# Mutating a minibinder against a bacterial DUF192 domain

Let us begin with the surface the binder covered: a patch of strands and neighboring loops on a bacterial DUF192 domain-containing protein. It offered aromatic side chains to lean on, a lysine to pair with, and exposed backbone for hydrogen bonds.

The target sequence: MLFIYPQEQNLSFWMKNTKIPLSIAFINSEEIITQIDSMTPYSLMSHTSKEKVKYALEMEQGWFSKNGIEVGNKVDLSPEIRSLKTE

The starting minibinder, 93 residues long: SFLERHGLGGANIDVEAATDYVVRRLEREGPKDSDRKLEVAMSAFVDFLEENGVTLSHRVQNYLMTRAKNFFIDEGKPFTEENLLEFVRRVIQ

Structure prediction before any mutation:
Amino acid sequence: MLFIYPQEQNLSFWMKNTKIPLSIAFINSEEIITQIDSMTPYSLMSHTSKEKVKYALEMEQGWFSKNGIEVGNKVDLSPEIRSLKTE
Amino acid sequence: SFLERHGLGGANIDVEAATDYVVRRLEREGPKDSDRKLEVAMSAFVDFLEENGVTLSHRVQNYLMTRAKNFFIDEGKPFTEENLLEFVRRVIQ
Repeated sequence: MLFIYPQEQNLSFWMKNTKIPLSIAFINSEEIITQIDSMTPYSLMSHTSKEKVKYALEMEQGWFSKNGIEVGNKVDLSPEIRSLKTE
Repeated sequence: SFLERHGLGGANIDVEAATDYVVRRLEREGPKDSDRKLEVAMSAFVDFLEENGVTLSHRVQNYLMTRAKNFFIDEGKPFTEENLLEFVRRVIQ
């Protein structure tokens, strides 16, 4: 699931009412991953981006590792951006 | 409103009642730092909306969570009844 913001800012995410283990990548306006967090099902703990970012990408837990994706990688978000309306 | 922007109803939800519900939850649970206050307050608010017929998807909850962090943490607005009322009003109205 891709989240899009109108400008770079610190983002906060939680797992209230979410039963599936997720990982989140925080992505800046240059489409560079700045942070990846693992999120525990049902947890109210907030996961906040340490840097100002424009996007967040949620995937099932382990997906980034399985695909060799790590902090500092550039990701191509253009297919997802073209299919979504921005907030 | 935030709810309206995300295609949700709920403009008729009582802003003062929602605020009072959140305030009581914060008082009862007694969180000490701003991050715990944010988590408790937003959990209470989401629960209140659901009890009043507005269920937020995971996507919408996380947009709400970031807005709340910006308001209470980044802008540094304390978790007073006045500030909670203002935030709740922006979401509902």

The binder's third helix lay along the target's Trp14, Lys16 and Leu44 to Ser46. Its fourth ran from the target's Met1 and Glu58, past Phe3 and Phe13, to Gln9. Every structure and outcome here was computed, with nothing measured at the bench. Each variant was compared with the baseline, the best design up to that point, and all mutations were in the binder.

## 1. Position 63

We start on the fourth helix, with tyrosine 63 to arginine. The tyrosine had rested against the target's Phe3, Tyr5 and Glu87 and hydrogen-bonded to the Ile4 backbone.

The variant scored above the start and became the baseline. Arg63 kept only the Phe3 contact, while the binder's Gln61 gained a hydrogen bond to the target's Lys16 backbone. The contacts offered no clear explanation for the gain.

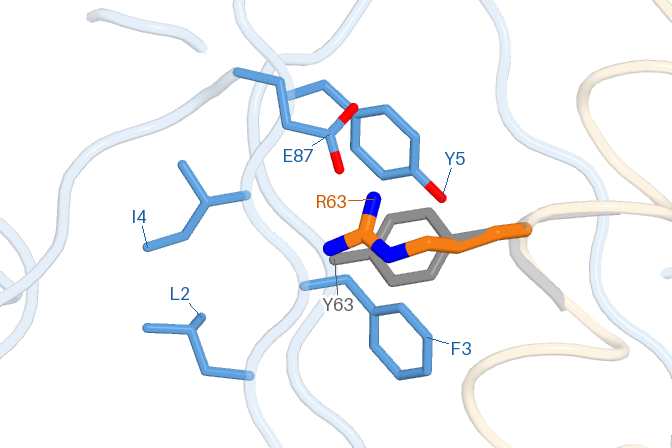
Tyrosine 63 to arginine near the target's Phe3, Ile4 and Tyr5, with the old side chain gray, the new one orange and target residues blue. In every panel, a dashed line is a polar contact in that particular model; a bond that most other predictions lack is treated as absent in the text.

## 2. Position 42

On the third helix came methionine 42 to phenylalanine. The methionine had lain against the target's Trp14.

This was predicted to destabilize the complex severely, and it was dropped. Phe42 still met Trp14, but the binder's Glu39 lost its packing against the target's Leu44 and Met45. A rigid ring perhaps fitted less easily than a flexible chain.

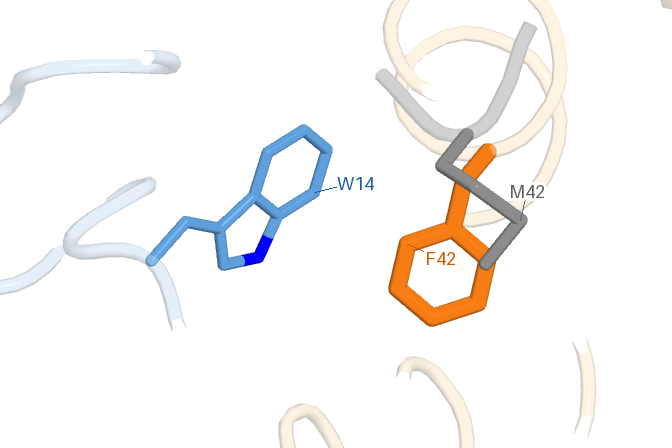
Methionine 42 to phenylalanine beside the target's Trp14.

## 3. Positions 58, 70 and 74

Here we had histidine 58 to asparagine, asparagine 70 to serine and aspartate 74 to serine. His58 had touched the target's Met1 and hydrogen-bonded to Thr18 and Glu58. Asn70 had bonded to the target's Gln9, while Asp74 had no stable partner.

The result was a far poorer predicted binder, so the baseline stood. Asn58 held only the Thr18 bond, and neither serine made lasting contact. Loosening both ends of the helix's footprint may have been costly, though no single mutation could be blamed.

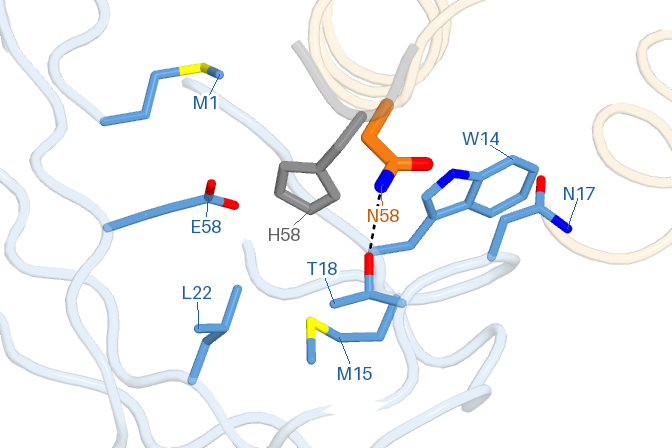
Histidine 58 to asparagine among the target's Met1, Thr18 and Glu58.

## 4. Position 69

Now consider lysine 69 to histidine. The lysine had leaned on the target's Ser12 and Thr48.

The predicted effect was strongly positive, and His69 was carried forward. It had the same partners, and the binder's Thr66 regained a contact with the target's Tyr5. A compact, largely neutral ring may have suited these small polar residues better than a long, charged chain.

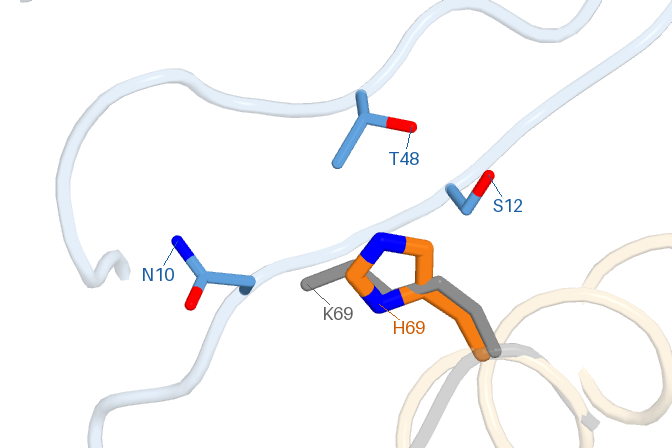
Lysine 69 to histidine next to the target's Ser12 and Thr48.

## 5. Position 43

The mutation here was serine 43 to tyrosine. The serine had sat against the target's Trp14 and hydrogen-bonded to Lys16.

By the model, this variant was much less likely to bind, and it was set aside. Tyr43 lay on the target's Lys16 and Leu44 without that hydrogen bond. The lysine's salt bridge also switched from the binder's Asp47 to its Glu50, suggesting that the bulky ring had disturbed it.

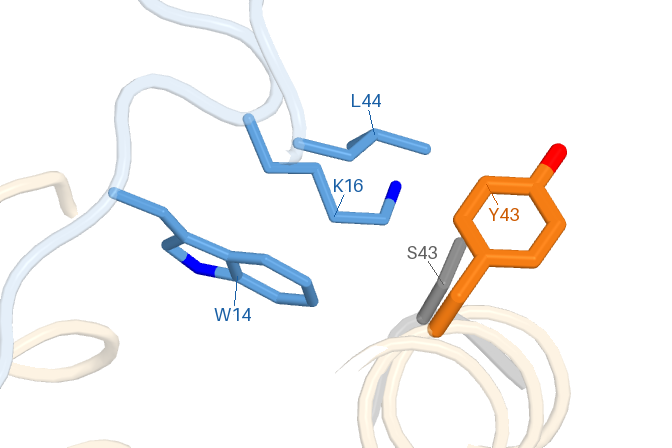
Serine 43 to tyrosine near the target's Trp14, Lys16 and Leu44.

## 6. Positions 6, 35 and 62

This variant combined histidine 6 to asparagine, aspartate 35 to isoleucine and asparagine 62 to glutamine. In the baseline, His6 and Asp35 had no persistent target contact. Asn62 had touched the target's Phe13 and bonded to the Trp14 backbone.

Together they were predicted to stabilize the complex, and all three entered the baseline. Asn6 stayed clear of the target, and Ile35 just grazed its Ser46. Gln62 kept the old contacts, reached the target's Phe3 and hydrogen-bonded to its Glu58. That longer reach was a plausible cause, but it was never tested alone.

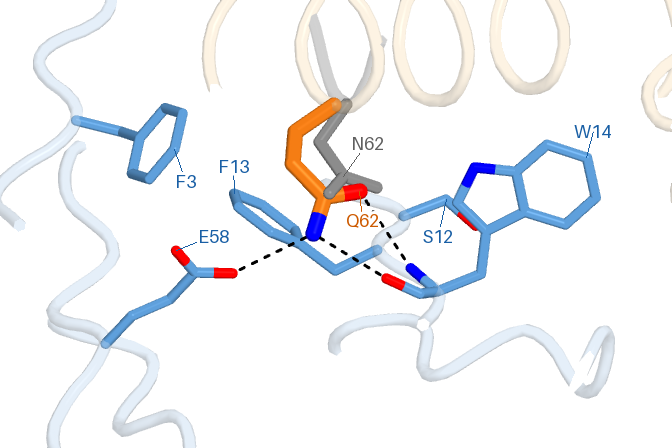
Asparagine 62 to glutamine among the target's Phe3, Phe13, Trp14 and Glu58.

## 7. Positions 39, 69 and 74

Next came glutamate 39 to leucine, histidine 69 to leucine and aspartate 74 to serine. Glu39 had lain along the target's Leu44 to Ser46, bonding to that serine's side chain and backbone. His69 had met the target's Ser12 and Thr48, and Asp74 had brushed Asn10.

The variant scored far below the baseline and was discarded. Leu39 kept the packing but could not make the hydrogen bonds. Leu69 spread onto the target's Asn10 and Leu11, and Ser74 still brushed Asn10. Added nonpolar contact apparently failed to replace polar pairing.

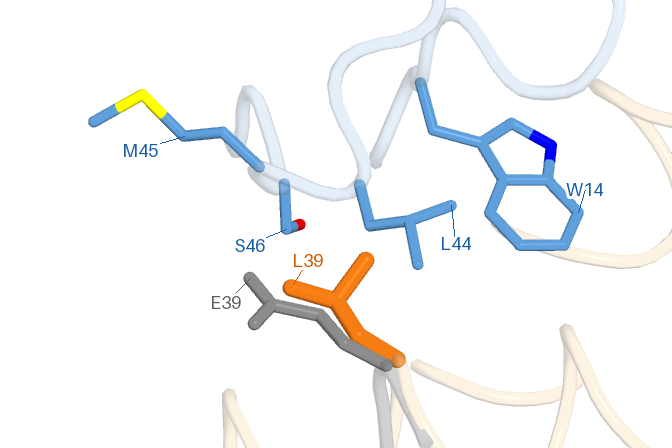
Glutamate 39 to leucine beside the target's Leu44, Met45 and Ser46.

## 8. Position 61

We turn to glutamine 61 to arginine. The glutamine had hydrogen-bonded to the target's Lys16 backbone.

The predicted effect was neutral, and Gln61 stayed. Arg61 kept that bond and added others to the target's Trp14, Asn17 and Thr18, while the binder's Glu50 let go of Asn17. The cost of ordering and desolvating an arginine may have offset the new bonds.

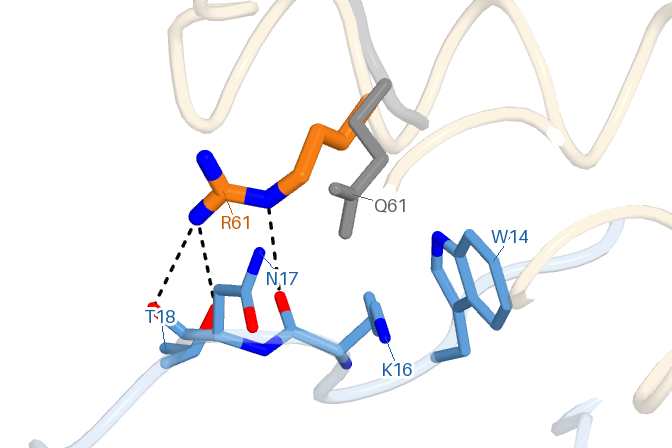
Glutamine 61 to arginine along the target's Trp14, Lys16, Asn17 and Thr18.

## 9. Position 63

Then came the reversal, arginine 63 to tyrosine. By now the arginine only skimmed the target's Tyr5.

The two designs scored about level, so Arg63 remained. Tyr63 recovered its contacts with the target's Phe3, Tyr5 and Ile4 backbone. Arginine's earlier advantage therefore seemed to depend on the rest of the binder.

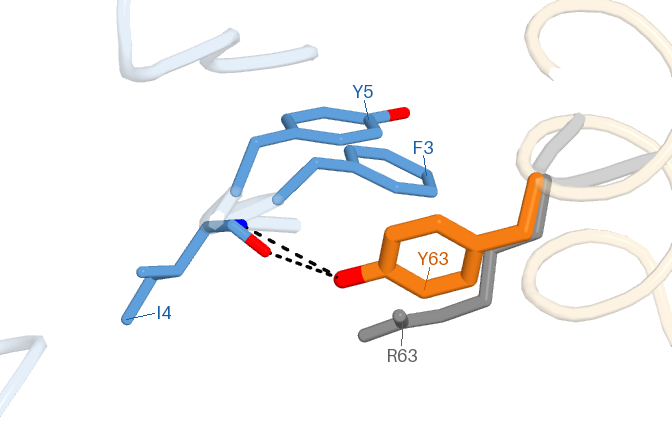
Arginine 63 to tyrosine near the target's Phe3, Ile4 and Tyr5.

## 10. Position 42

Methionine 42 to phenylalanine returned on the newer baseline, where the methionine still rested on the target's Trp14.

The predicted effect was negative, and methionine was retained. Phe42 touched Trp14, but the binder's Glu50 and Gln61 lost their bonds to the target's Asn17 and Lys16 backbone. As before, the ring appeared to unsettle its neighbors.

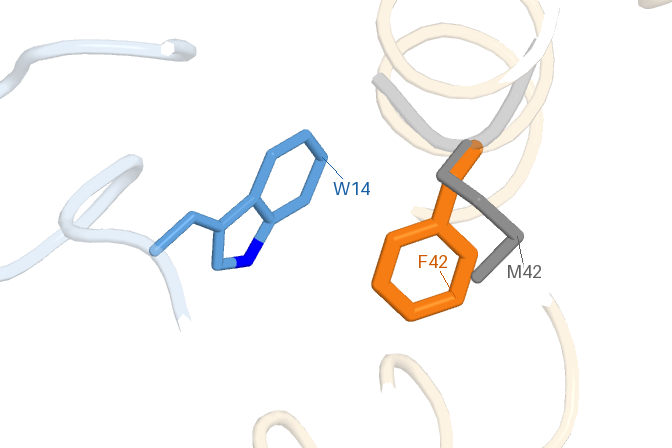
Methionine 42 to phenylalanine against the target's Trp14.

## 11. Position 58

Histidine 58 to asparagine now appeared alone. The histidine had fitted against the target's Met1, Thr18 and Glu58, hydrogen-bonding to the latter two.

This made a poorer predicted binder, and His58 stayed. Asn58 kept only a bond to the target's Glu58. The smaller amide probably could not span the site as the ring had.

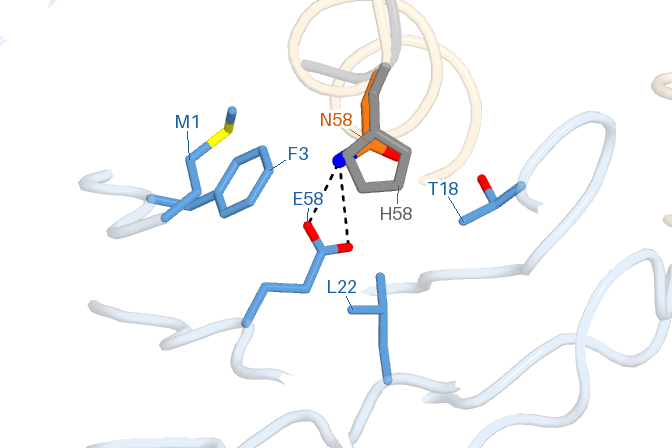
Histidine 58 to asparagine near the target's Met1, Thr18 and Glu58.

## 12. Position 74

At the rim we had aspartate 74 to methionine. The aspartate had made only glancing contact with the target's Asn10.

The variant was about as likely to bind, by the model, and was not adopted. Met74 settled against Asn10, but a contact so peripheral presumably counted for little.

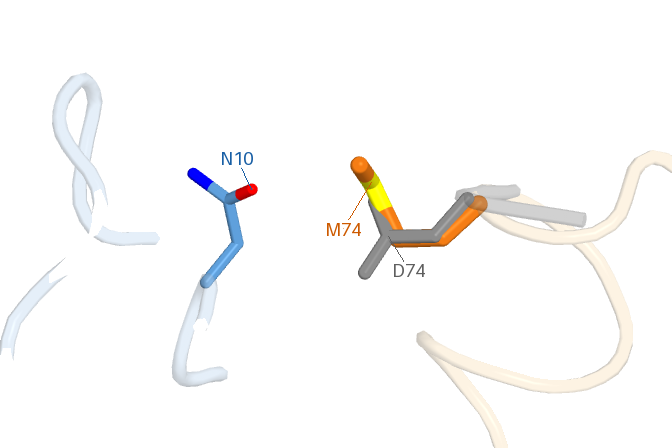
Aspartate 74 to methionine beside the target's Asn10.

## 13. Position 50

Glutamate 50 to aspartate shortened a side chain that had hydrogen-bonded to the target's Asn17.

Predicted binding was essentially unchanged, as was the baseline. Asp50 had no lasting target contact, which suggested that the bond was dispensable.

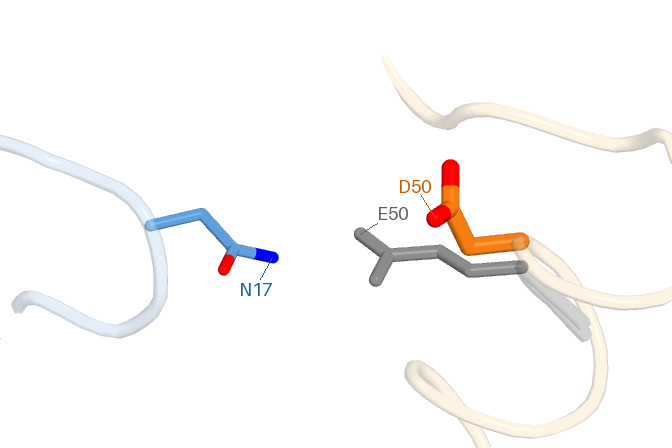
Glutamate 50 to aspartate near the target's Asn17.

## 14. Positions 43, 50 and 69

This variant carried serine 43 to tyrosine, glutamate 50 to glutamine and histidine 69 to leucine. On the target, Ser43 had touched Trp14 and Leu44 and bonded to Lys16. Glu50 had bonded to Asn17, and His69 had met Ser12 and Thr48.

The predicted effect was strongly negative, and none was kept. Tyr43 again lacked the Lys16 bond, Gln50 scarcely reached Asn17, and Leu69 extended to Asn10 and Leu11. Tyrosine had done badly alone, making it a likely contributor.

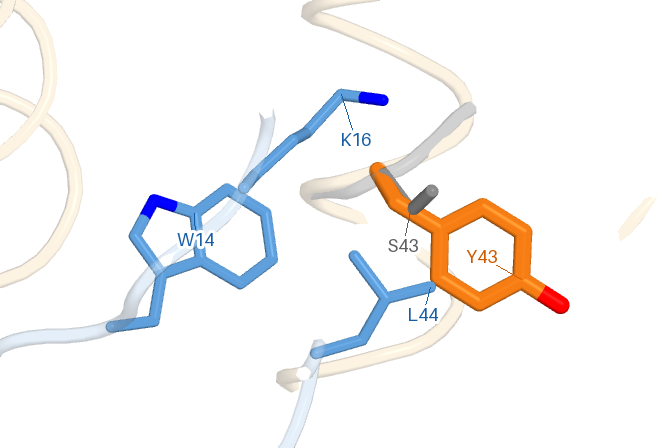
Serine 43 to tyrosine among the target's Trp14, Lys16 and Leu44.

## 15. Positions 61, 62 and 69

Now take glutamine 61 to asparagine, glutamine 62 to phenylalanine and histidine 69 to asparagine. Gln61 had bonded to the target's Lys16 backbone. Gln62 had touched its Phe3 and Phe13 and bonded to its Glu58 and Trp14 backbone, while His69 had contacted Ser12 and Thr48.

The combination was predicted to destabilize the complex greatly and was rejected. Asn61 kept its bond and added one to Trp14. Phe62 met the target's phenylalanines but lost the hydrogen bonds, and Asn69 lost Thr48. Either loss could have mattered.

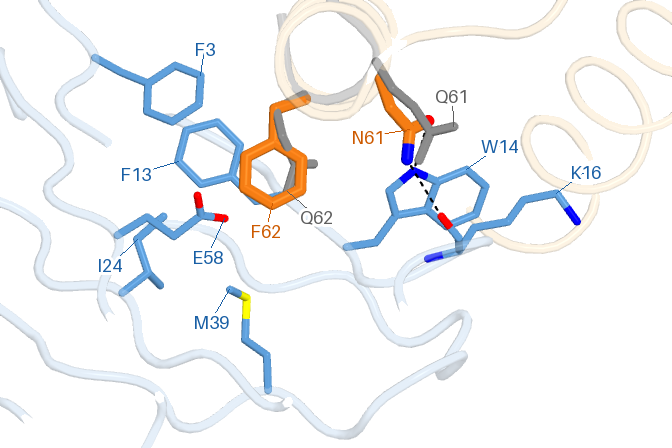
Glutamine 62 to phenylalanine and glutamine 61 to asparagine near the target's Phe3, Phe13, Trp14, Lys16 and Glu58.

## 16. Positions 39, 50 and 63

Here the mutations were glutamate 39 to valine, glutamate 50 to glycine and arginine 63 to leucine. Glu39 had gripped the target's Leu44 to Ser46, Glu50 had bonded to Asn17, and Arg63 had grazed Tyr5.

The variant was much less likely to bind, by the model, so the baseline held. On the target, Val39 touched Trp14 and Leu44 but lost Met45 and Ser46. Gly50 made no stable contact, and Leu63 lay on Phe3 and Tyr5. The missing Ser46 bonds were one suspect, and glycine's tendency to weaken helices was another.

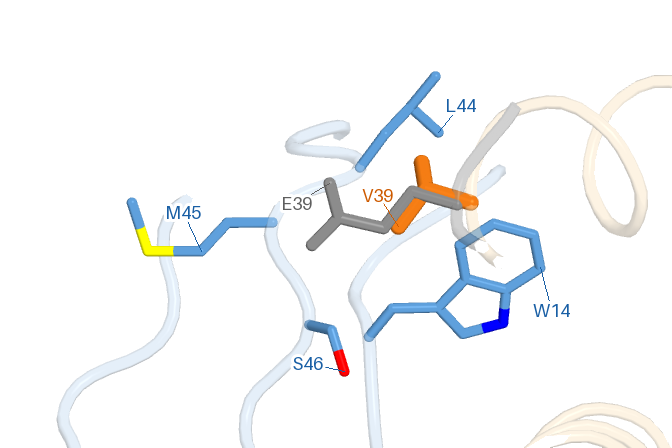
Glutamate 39 to valine near the target's Trp14, Leu44, Met45 and Ser46.

## 17. Position 74

We return to the rim with aspartate 74 to threonine. The aspartate had only brushed the target's Asn10.

The predicted effect was negligible, and Asp74 stayed. Thr74 made no steady contact, again suggesting that little depended on this position.

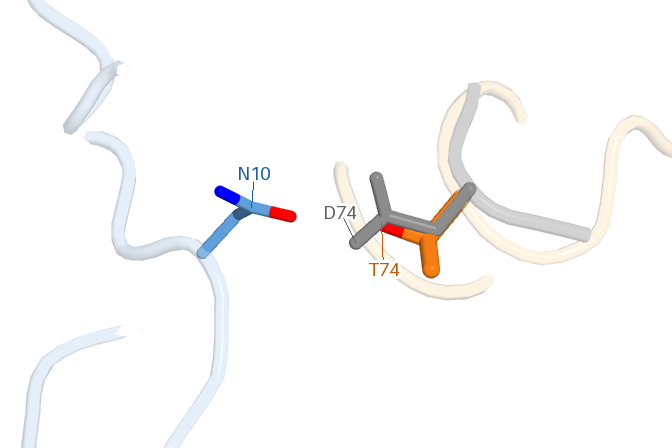
Aspartate 74 to threonine beside the target's Asn10.

## What this target wanted

The best design was variant 6, carrying Asn6, Ile35, Gln62, Arg63 and His69. It was a far better predicted binder than the start, with a confidently modelled interface.

Its sequence: SFLERNGLGGANIDVEAATDYVVRRLEREGPKDSIRKLEVAMSAFVDFLEENGVTLSHRVQQRLMTRAHNFFIDEGKPFTEENLLEFVRRVIQ

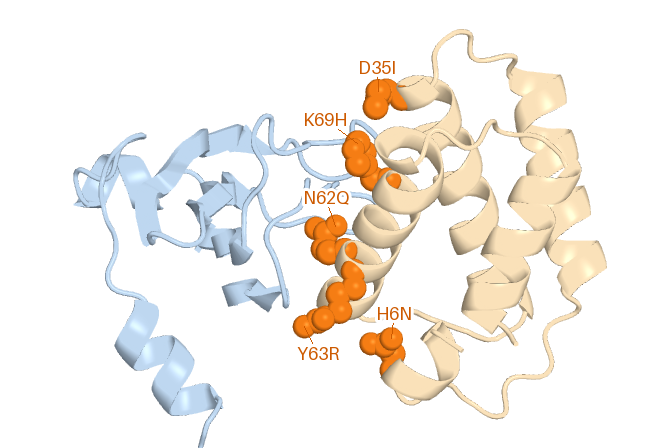
The final complex, with the target pale blue, the binder pale orange and the side chains that differ from the start as orange spheres.

So what did the predictions favor? On the binder's third helix, they preferred flexible Met42 against the target's Trp14, and small, polar Ser43 bonded to the target's Lys16, which also formed a salt bridge with the binder's Asp47. Glu39, bonded to the target's Ser46, looked worth keeping, although it was only replaced in combinations.

On the fourth helix, they favored His58 spanning the target's Met1, Thr18 and Glu58, and His69 against its Ser12 and Thr48, the clearest gain from a single mutation. Gln62 appeared well suited to combining aromatic contact with hydrogen bonds. The binder's Arg59, Met65 and Thr66 also lined the interface but went untested, while positions 50, 61, 63 and 74 tolerated some substitution.

The predictions argued against large aromatic rings at binder positions 42 and 43, against shrinking His58 and, less conclusively, against trading hydrogen-bonding side chains for nonpolar ones at 39, 62 and 69. Above all, they favored compact polar pairings around the target's Trp14 and Lys16 over simply adding contacts.